The target is a GNAT family N-acetyltransferase. Its site spans a helix carrying Asp55, Leu56, Glu58, Tyr59 and Val63, strand residues including Val82, Asp83 and His91, and a loop from Ala84 to Arg87.

Target sequence: MAGENASGSGRDERDGDNRASDERDGPDPRVRPGRTADADRIRELQSHLRQPSPDLLEYGLAVGAAQVSVADGRVVGYLLPVDAPNRPGVHVAELVVAPAFRREGRARGLLRAAIADADGPVTLQAHPDNDAALALYESLGFEVVERRPDAYADGDALVLRLG

The first working design is a helical minibinder of 89 residues: MSEFRRLIRRRLKELSEEELDERLKKFAKNGRRIFKALVKLFKRLEFTKEELEEFAREFAKINSELHEEFDLDEKYNFTEEDYLEEVFR

Folding the sequences together gives this model.
């Protein structure tokens, strides 16, 4: 059981069997593109984020960029990558997994989908106190490249990049 | 068919044409609000003024194409100048 210290990203849990399955990069079958019908459920998930953006969600659904993680037909996780036409790569603007579904590898699966679709580097921001998120990002190969003062209402943000 | 529609179709291959059209109409009707959110994000990511201006011109082109395609109410039709003004706000 993880403490409630998430800043908009879920904890990831490696598969615990004795095989080396957590080193594989295969697609997560629980992940699919977001649909318009998912919007209300995703807005519920956004309640777990420090600074949710309903208008960025509208963008992400419209352009087909939003990704969701599904359990038993229900959306339990969400990731929003945002492309900048003037820059290569994507920025992960929002990432959340419902608390009851954390530690099941869902945030990792969502991030792997975004990384696989990116045609360039992947960036994201994290609160320095969110140890679980930082450990997840580092396990995927993200590196801290910058500390931005006062980027969050409650302090600095770390910028992490993969690629 | 516009480049914007083609990119979305590539990502969402299994949508019906009706569902895609409704998605695009909603995007266009909310375009100014969506644009403001994207500019706010891009400013936090330290995009230059020049990069934001180019984004505004591209967004305005998309909005104009959608307005023409769907014959949307004029109240939703924001110009390139309107989007550039938002960047400079």
């Amino acid at each position: 059981m993880a403490g409630e210290n998430a800043s908009g990203s879920g904890r990831d849990e490696r598969d615990g069997d004795n095989r080396a399955s957590d080193e594989r990069d295969g697609p997560d079958p629980r992940v699919r593109p977001g649909r318009t019908a998912d919007a209300d459920r995703i807005r519920e998930l956004q309640s777990h984020l420090r600074q949710p953006s309903p208008d960025l969600l509208e963008y992400g659904l419209a352009v087909g960029a939003a990704q969701v993680s599904v359990a038993d037909g229900r959306v339990v996780g969400y990731l929003l990558p945002v492309d900048a036409p003037n820059r290569p790569g994507v920025h992960v603007a929002e990432l959340v997994v419902a608390p009851a579904f954390r530690r099941e590898g869902r945030a990792r699966g969502l991030l792997r989908a975004a990384i696989a679709d990116a045609d360039g580097p992947v960036t994201l921001q994290a609160h320095p106190d969110n140890d679980a998120a930082l450990a997840l990002y580092e396990s995927l190969g993200f590196e801290v490249v910058e500390r931005r003062p006062d980027a969050y209402a409650d302090g600095d943000a770390l910028v992490l990049r993969l690629g | 068919m516009s480049e914007f529609r083609r990119l979305i179709r590539r990502r969402l291959k299994e949508l019906s044409e009706e569902e895609l059209d409704e998605r695009l109409k909603k995007f266009a009707k909310n375009g100014r609000r969506i644009f403001k959110a994207l500019v706010k994000l891009f400013k936090r990511l330290e995009f230059t003024k020049e990069e934001l201006e180019e984004f505004a011109r591209e967004f305005a082109k998309i909005n104009s194409e959608l307005h023409e395609e769907f014959d949307l109410d004029e109240k939703y039709n924001f110009t390139e100048e309107d989007y550039l003004e938002e960047v400079f706000r």

All structures and effects described here are predicted, and none is measured. Mutations are always in the binder.

## Variant 1

Arg23 hydrogen-bonds to target Thr36 and the Leu61 backbone, Phe42 rests on target Val82 and Ala84, and Glu54 meets target Asn86. Does Arg23Ile + Phe42Leu + Glu54Leu gain or lose predicted affinity against the working design?

Result: It loses predicted affinity. Ile23 touches target Ala62 but cannot form arginine's hydrogen bonds, and Leu42 has no steady contact. Either loss could be responsible, while Leu54 still reaches target Asn86.

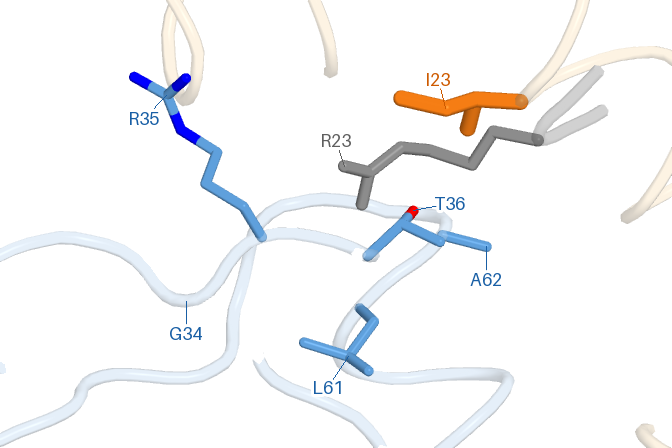
Arg23Ile near target Thr36, Leu61 and Ala62, with the old side chain gray, the new one orange and target residues blue. Throughout, dashed lines are the polar contacts of just the one model drawn; the text counts only contacts that most of the models share.

## Variant 2

Leu12 touches target Gly64, Leu41 touches target Val82, and Glu46 lies against target Arg148, near the like-charged Glu146. Is Leu12His + Leu41Trp + Glu46Arg predicted to bind less well than the working design?

Result: Yes, less well in the model. His12 hydrogen-bonds to the target Gly64 backbone, and Trp41 reaches further, to target Ser53, Leu56, His91 and Ala93. Arg46 pairs with target Glu146 but sits beside Arg148, trading one repulsion for another. The contacts do not clearly explain the loss.

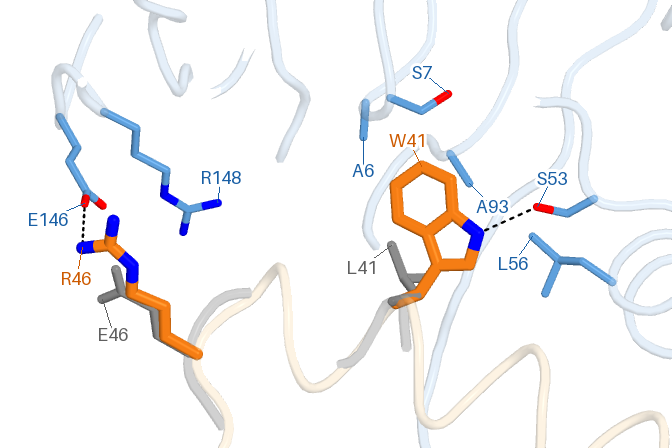
Leu41Trp and Glu46Arg with target Ser53, Leu56, Ala93, Glu146 and Arg148.

## Variant 3

Leu45 leans on target His91, Glu46 on target Arg148, and Glu51 forms a salt bridge with target Arg87. Is Leu45Asp + Glu46Trp + Glu51Tyr likely to hurt the interaction?

Result: Yes, it likely hurts badly. Asp45 hydrogen-bonds to target His91, Trp46 only grazes Arg148, and Tyr51 lies on Pro85 and Arg87 without a salt bridge. Binder Phe47 also loses its contacts. Putting a charge at a packed position and removing an ion pair may both be costly.

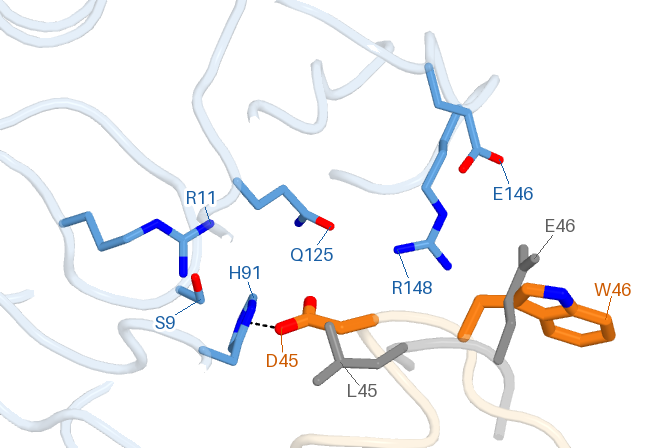
Leu45Asp and Glu46Trp near target His91, Glu146 and Arg148.

## Variant 4

Ala37 sits against target Asp55 and Leu56, Leu38 against Leu56 and Tyr59, and Phe42 against Val82 and Ala84. How does Ala37Arg + Leu38Ile + Phe42Leu change predicted affinity?

Result: Predicted affinity falls sharply. Arg37 gains a salt bridge with target Asp55, but neither it nor Ile38 packs on Leu56, and Leu42 hardly reaches Val82. The new ion pair apparently cannot replace this hydrophobic packing.

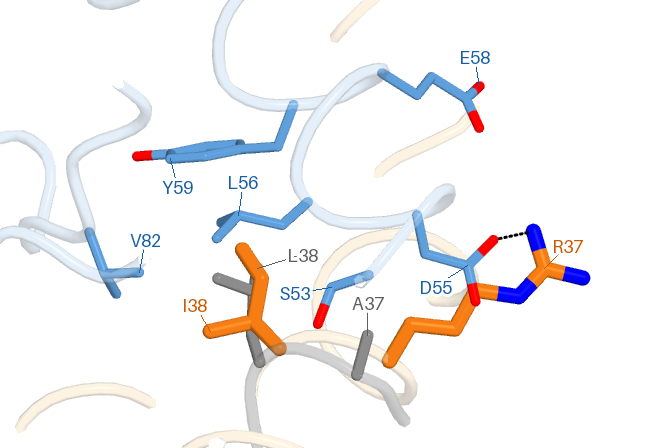
Ala37Arg and Leu38Ile near target Asp55, Leu56 and Tyr59.

## Variant 5

Leu7 and Asn30 have no steady target contact, while Phe47 lies on target Ala84 and Arg87. Would Leu7Gln + Asn30Gly + Phe47Tyr be expected to bind less well?

Result: No, it is predicted to bind better and becomes the working design. Gln7 makes no steady contact, Gly30 brushes target Glu58, and Tyr47 covers target Pro85 and Arg87. Binder Phe42 also shifts from target Ala84 to Pro85, and binder Arg11 adds a salt bridge with target Asp117. Aromatic rings pack well on proline, which may help, but no mutation can take sole credit.

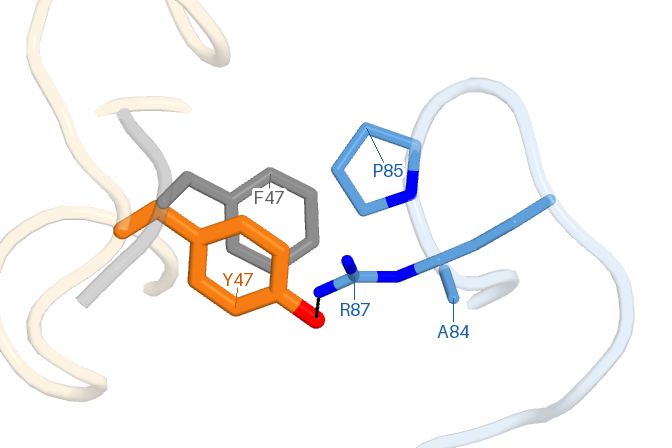
Phe47Tyr beside target Ala84, Pro85 and Arg87.

## Variant 6

Ile8 contacts target Val63, Arg33 meets target Asp55 and pairs with Glu58, and Phe55 rests on target Pro85. Could Ile8Trp + Arg33Asn + Phe55Ser harm the interaction?

Result: Yes, the predicted harm is large. Trp8 stays on target Val63, but binder Phe4 and Arg11 lose their hold there, perhaps displaced by its bulk. Asn33 loses the salt bridge, and Ser55 exchanges proline packing for a hydrogen bond to target Asn86.

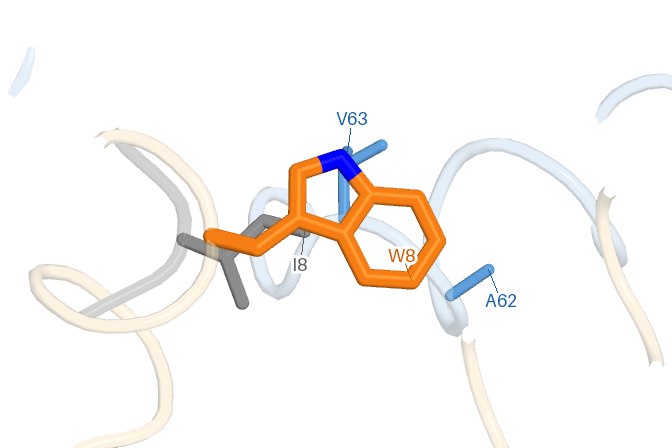
Ile8Trp beside target Ala62 and Val63.

## Variant 7

Arg11 bonds to the target Val63 backbone and forms salt bridges with Asp83 and Asp117. Glu54 touches target Asn86, and Phe55 target Pro85. Does Arg11Met + Glu54Asp + Phe55Leu raise or lower predicted affinity?

Result: It lowers predicted affinity. Asp54 hydrogen-bonds to target Asn86 and Leu55 keeps Pro85, but Met11 only packs on Gly64. Losing the positive charge beside the target's aspartates is a plausible cause.

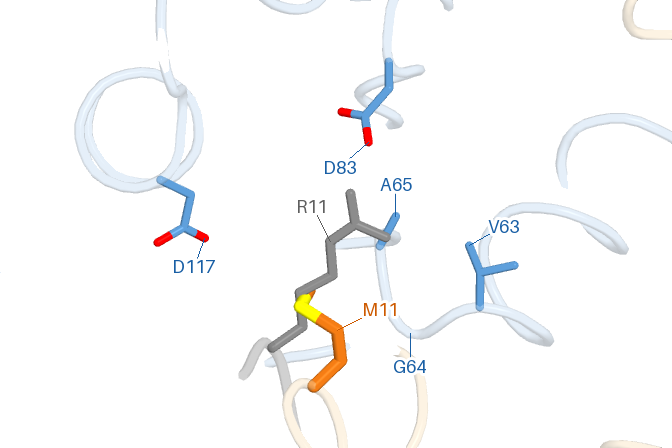
Arg11Met near target Val63, Gly64, Asp83 and Asp117.

## Variant 8

Lys26 grazes target Thr36 and Glu58, Arg33 pairs with target Glu58, and Arg44 now touches target Met1. Is Lys26Ser + Arg33Tyr + Arg44Asn predicted to bind less well?

Result: Yes, far less well in the model. The variant cannot be placed reliably on the target, so its contacts are unknown. Removing positive charge near target Asp55 and Glu58 is a tentative explanation.

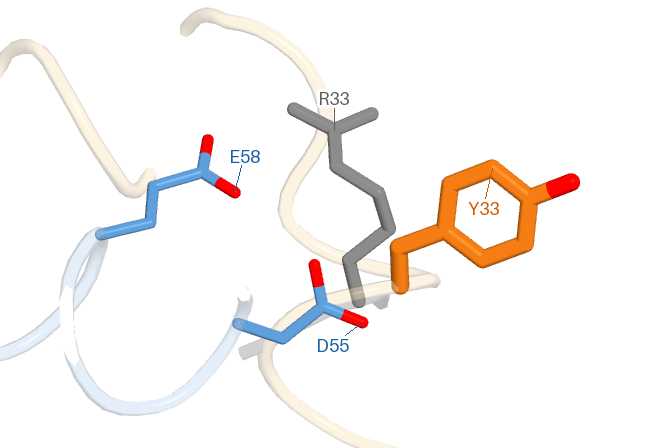
Arg33Tyr near target Asp55 and Glu58, with the variant overlaid on the working design's pose.

## Variant 9

Arg44 touches target Met1, while His67 and Phe88 make no steady target contact. Is Arg44Glu + His67Asn + Phe88Leu likely to hurt the interaction?

Result: No, it probably stays about the same, and the working design is kept. Glu44 just reaches target Arg148, and Asn67 and Leu88 still lack steady contacts. Tolerance of a charge reversal suggests that position 44 contributes little.

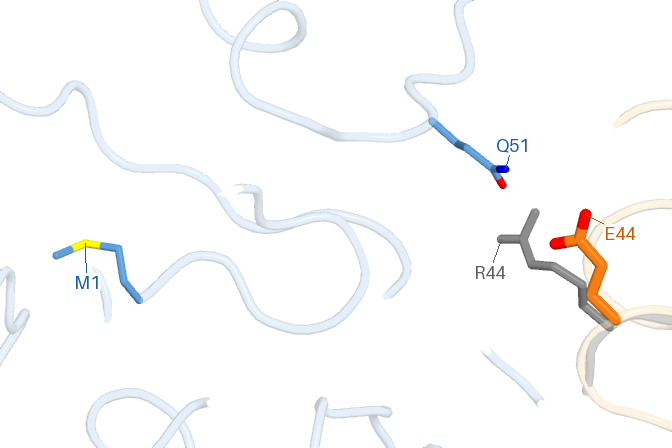
Arg44Glu near target Met1 and Gln51.

## Variant 10

Arg33 pairs with target Glu58, Leu38 fits against target Leu56 and Tyr59, and Arg44 touches target Met1. Does Arg33His + Leu38Trp + Arg44Gln gain or lose predicted affinity?

Result: It loses a great deal of predicted affinity. His33 replaces the salt bridge with a hydrogen bond, and Gln44 bonds to the target Ala2 backbone. Trp38 leaves target Leu56 and extends toward Val82 through Pro85, while binder Phe42 and Tyr47 lose that proline. The larger ring may crowd its neighbours out.

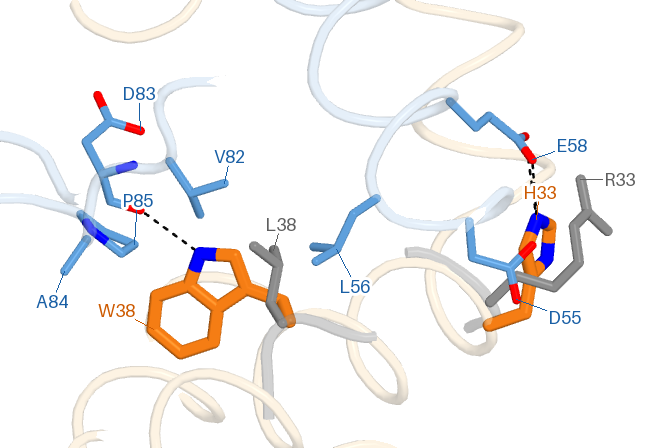
Leu38Trp and Arg33His with target Asp55, Leu56, Glu58, Val82 and Pro85.

## Variant 11

Arg11 engages the target Val63 backbone, Asp83 and Asp117, Arg44 touches target Met1, and Glu54 touches target Asn86. Should Arg11Lys + Arg44Asn + Glu54Leu bind less well in the model?

Result: No, it is predicted to bind about as well, and the working design stays. Asn44 makes a backbone hydrogen bond to target Arg148, and Leu54 keeps Asn86. Lys11 only skims target Val63, Gly64 and Asp117, so positive charge here may matter more than arginine's exact bonds.

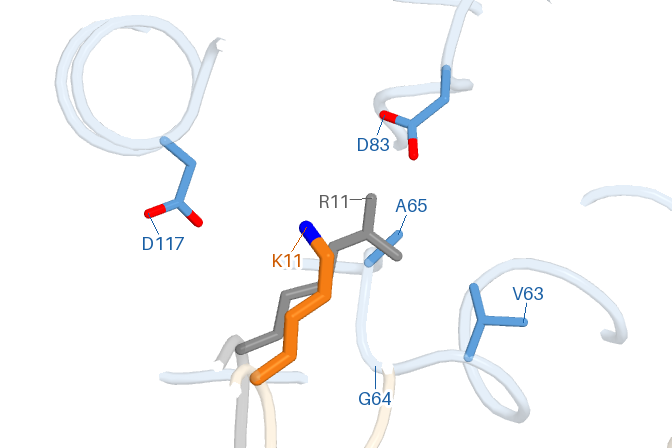
Arg11Lys near target Val63, Gly64, Asp83 and Asp117.

## Variant 12

Arg10 pairs with target Asp117, Arg23 bonds to the target Leu61 backbone, and Glu46 lies on target Arg148. Would Arg10Tyr + Arg23Tyr + Glu46Arg be likely to weaken the interaction?

Result: Yes, it likely weakens it greatly. Tyr10 has no steady contact, and binder Arg11 also loses its bridge to target Asp117. Tyr23 packs on target Leu61 and Ala62 without the hydrogen bond, and Arg46 again lies between attraction to Glu146 and repulsion from Arg148. The lost polar bonds may explain the drop.

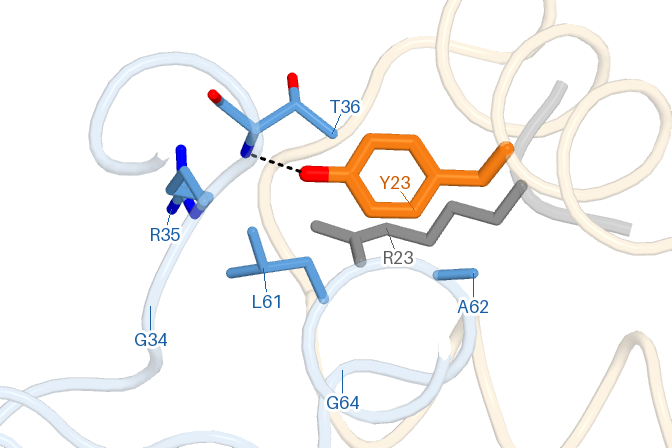
Arg23Tyr near target Thr36, Leu61 and Ala62.

## Variant 13

Arg33 pairs with target Glu58, Phe42 covers target Val82 and Pro85, and the binder's own Glu58 grazes target Asn86. What does Arg33Phe + Phe42Ala + Glu58Asn do to predicted affinity?

Result: Predicted affinity drops steeply. Asn58 hydrogen-bonds to target Asn86, but Phe33 touches Asp55 with no salt bridge, and Ala42 has no steady contact. The missing charge and missing ring are both plausible causes.

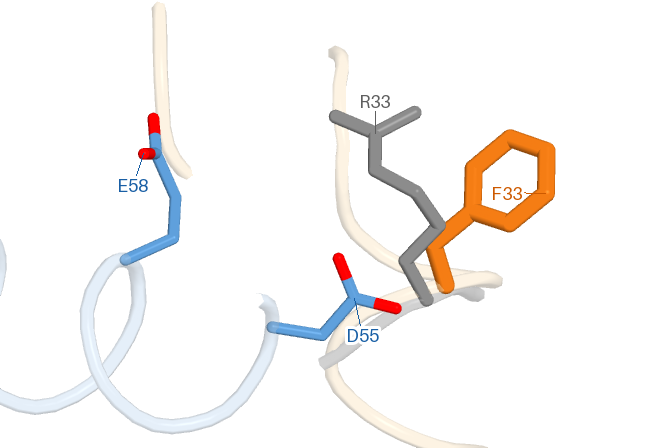
Arg33Phe beside target Asp55 and Glu58.

## Variant 14

Lys26 lightly touches target Thr36 and Glu58, Arg44 meets target Met1, and Glu54 meets target Asn86. Is Lys26Ile + Arg44Gln + Glu54Lys predicted to bind less well?

Result: No, it binds better in the model and becomes the working design. Ile26 brushes target Thr36, Glu58 and Ala62, Gln44 brushes Gln51 and Arg148, and Lys54 keeps Asn86. Binder Arg23 regains packing on target Ala62. These small shifts leave the gain largely unexplained.

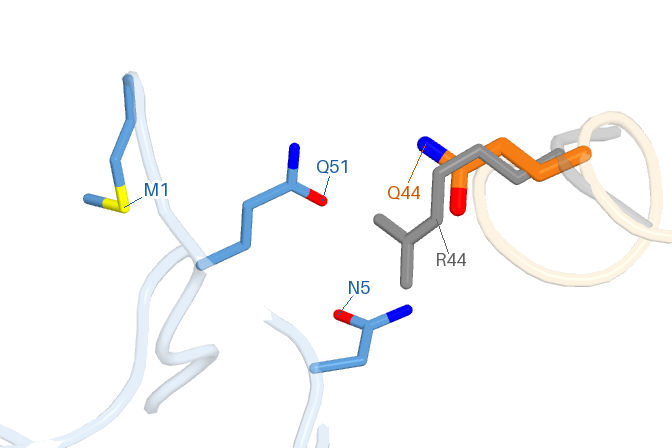
Arg44Gln near target Met1, Asn5 and Gln51.

## Variant 15

Arg11 bridges to target Asp83 and Asp117, Leu38 sits on target Leu56 and Tyr59, and Gln44 grazes target Gln51 and Arg148. Is Arg11Tyr + Leu38Tyr + Gln44Asp likely to hurt the interaction?

Result: Yes, it likely hurts severely. Tyr11 retains only packing on target Ala65, and Tyr38 leaves Tyr59 while reaching Val82, Asp83 and Pro85. Asp44 makes a backbone bond to target Arg148, which binder Leu45 and Glu46 no longer hold. Lost charge at 11 and extra bulk at 38 are the likeliest causes.

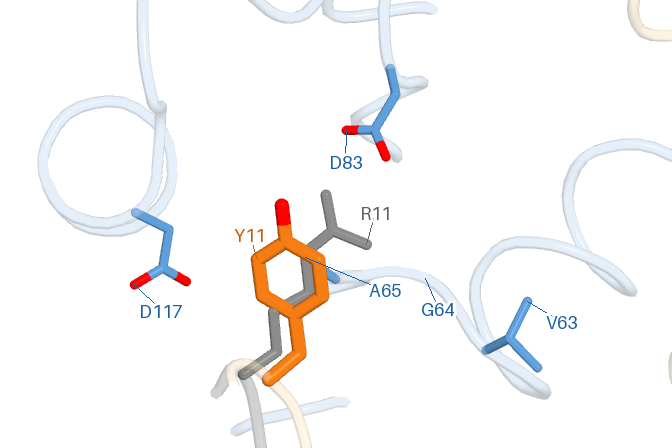
Arg11Tyr near target Val63, Ala65, Asp83 and Asp117.

## What the target asks of a binder

The best design is variant 14, carrying Leu7Gln + Lys26Ile + Asn30Gly + Arg44Gln + Phe47Tyr + Glu54Lys: MSEFRRQIRRRLKELSEEELDERLKIFAKGGRRIFKALVKLFKQLEYTKEELEKFAREFAKINSELHEEFDLDEKYNFTEEDYLEEVFR

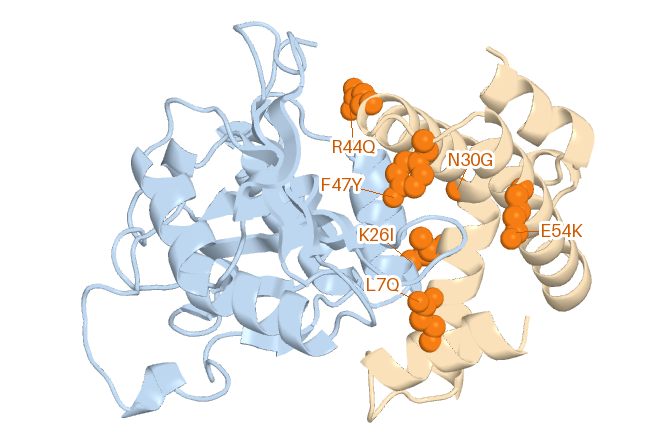
The final complex, with the target pale blue, the binder pale orange and side chains that differ from the start as orange spheres.

Since mutations always come in groups, preferences at single positions are inferences. The predictions favor a hydrophobic centre: binder Phe4, Ile8 and Phe27 on target Val63, and binder Ile34, Ala37 and Leu38 on target Leu56 and Tyr59. Binder Leu41 and Leu45 cover target Val82 and His91, while the rings of binder Phe42, Tyr47 and Phe55 surround target Pro85.

Around this centre, they favor a positive charge at binder position 11 for target Asp83 and Asp117, and Arg33 for target Asp55 and Glu58. Binder Arg23 supplies a hydrogen bond to the target Leu61 backbone, and binder Glu51 pairs with target Arg87. Binder positions 44 and 54 accept varied side chains.

The predictions argue against replacing Leu38, shrinking Phe42, putting tryptophan at 8 or 41, or removing the charge at 11 or 33. Variants that add polar bonds while giving up hydrophobic packing also tend to lose predicted affinity.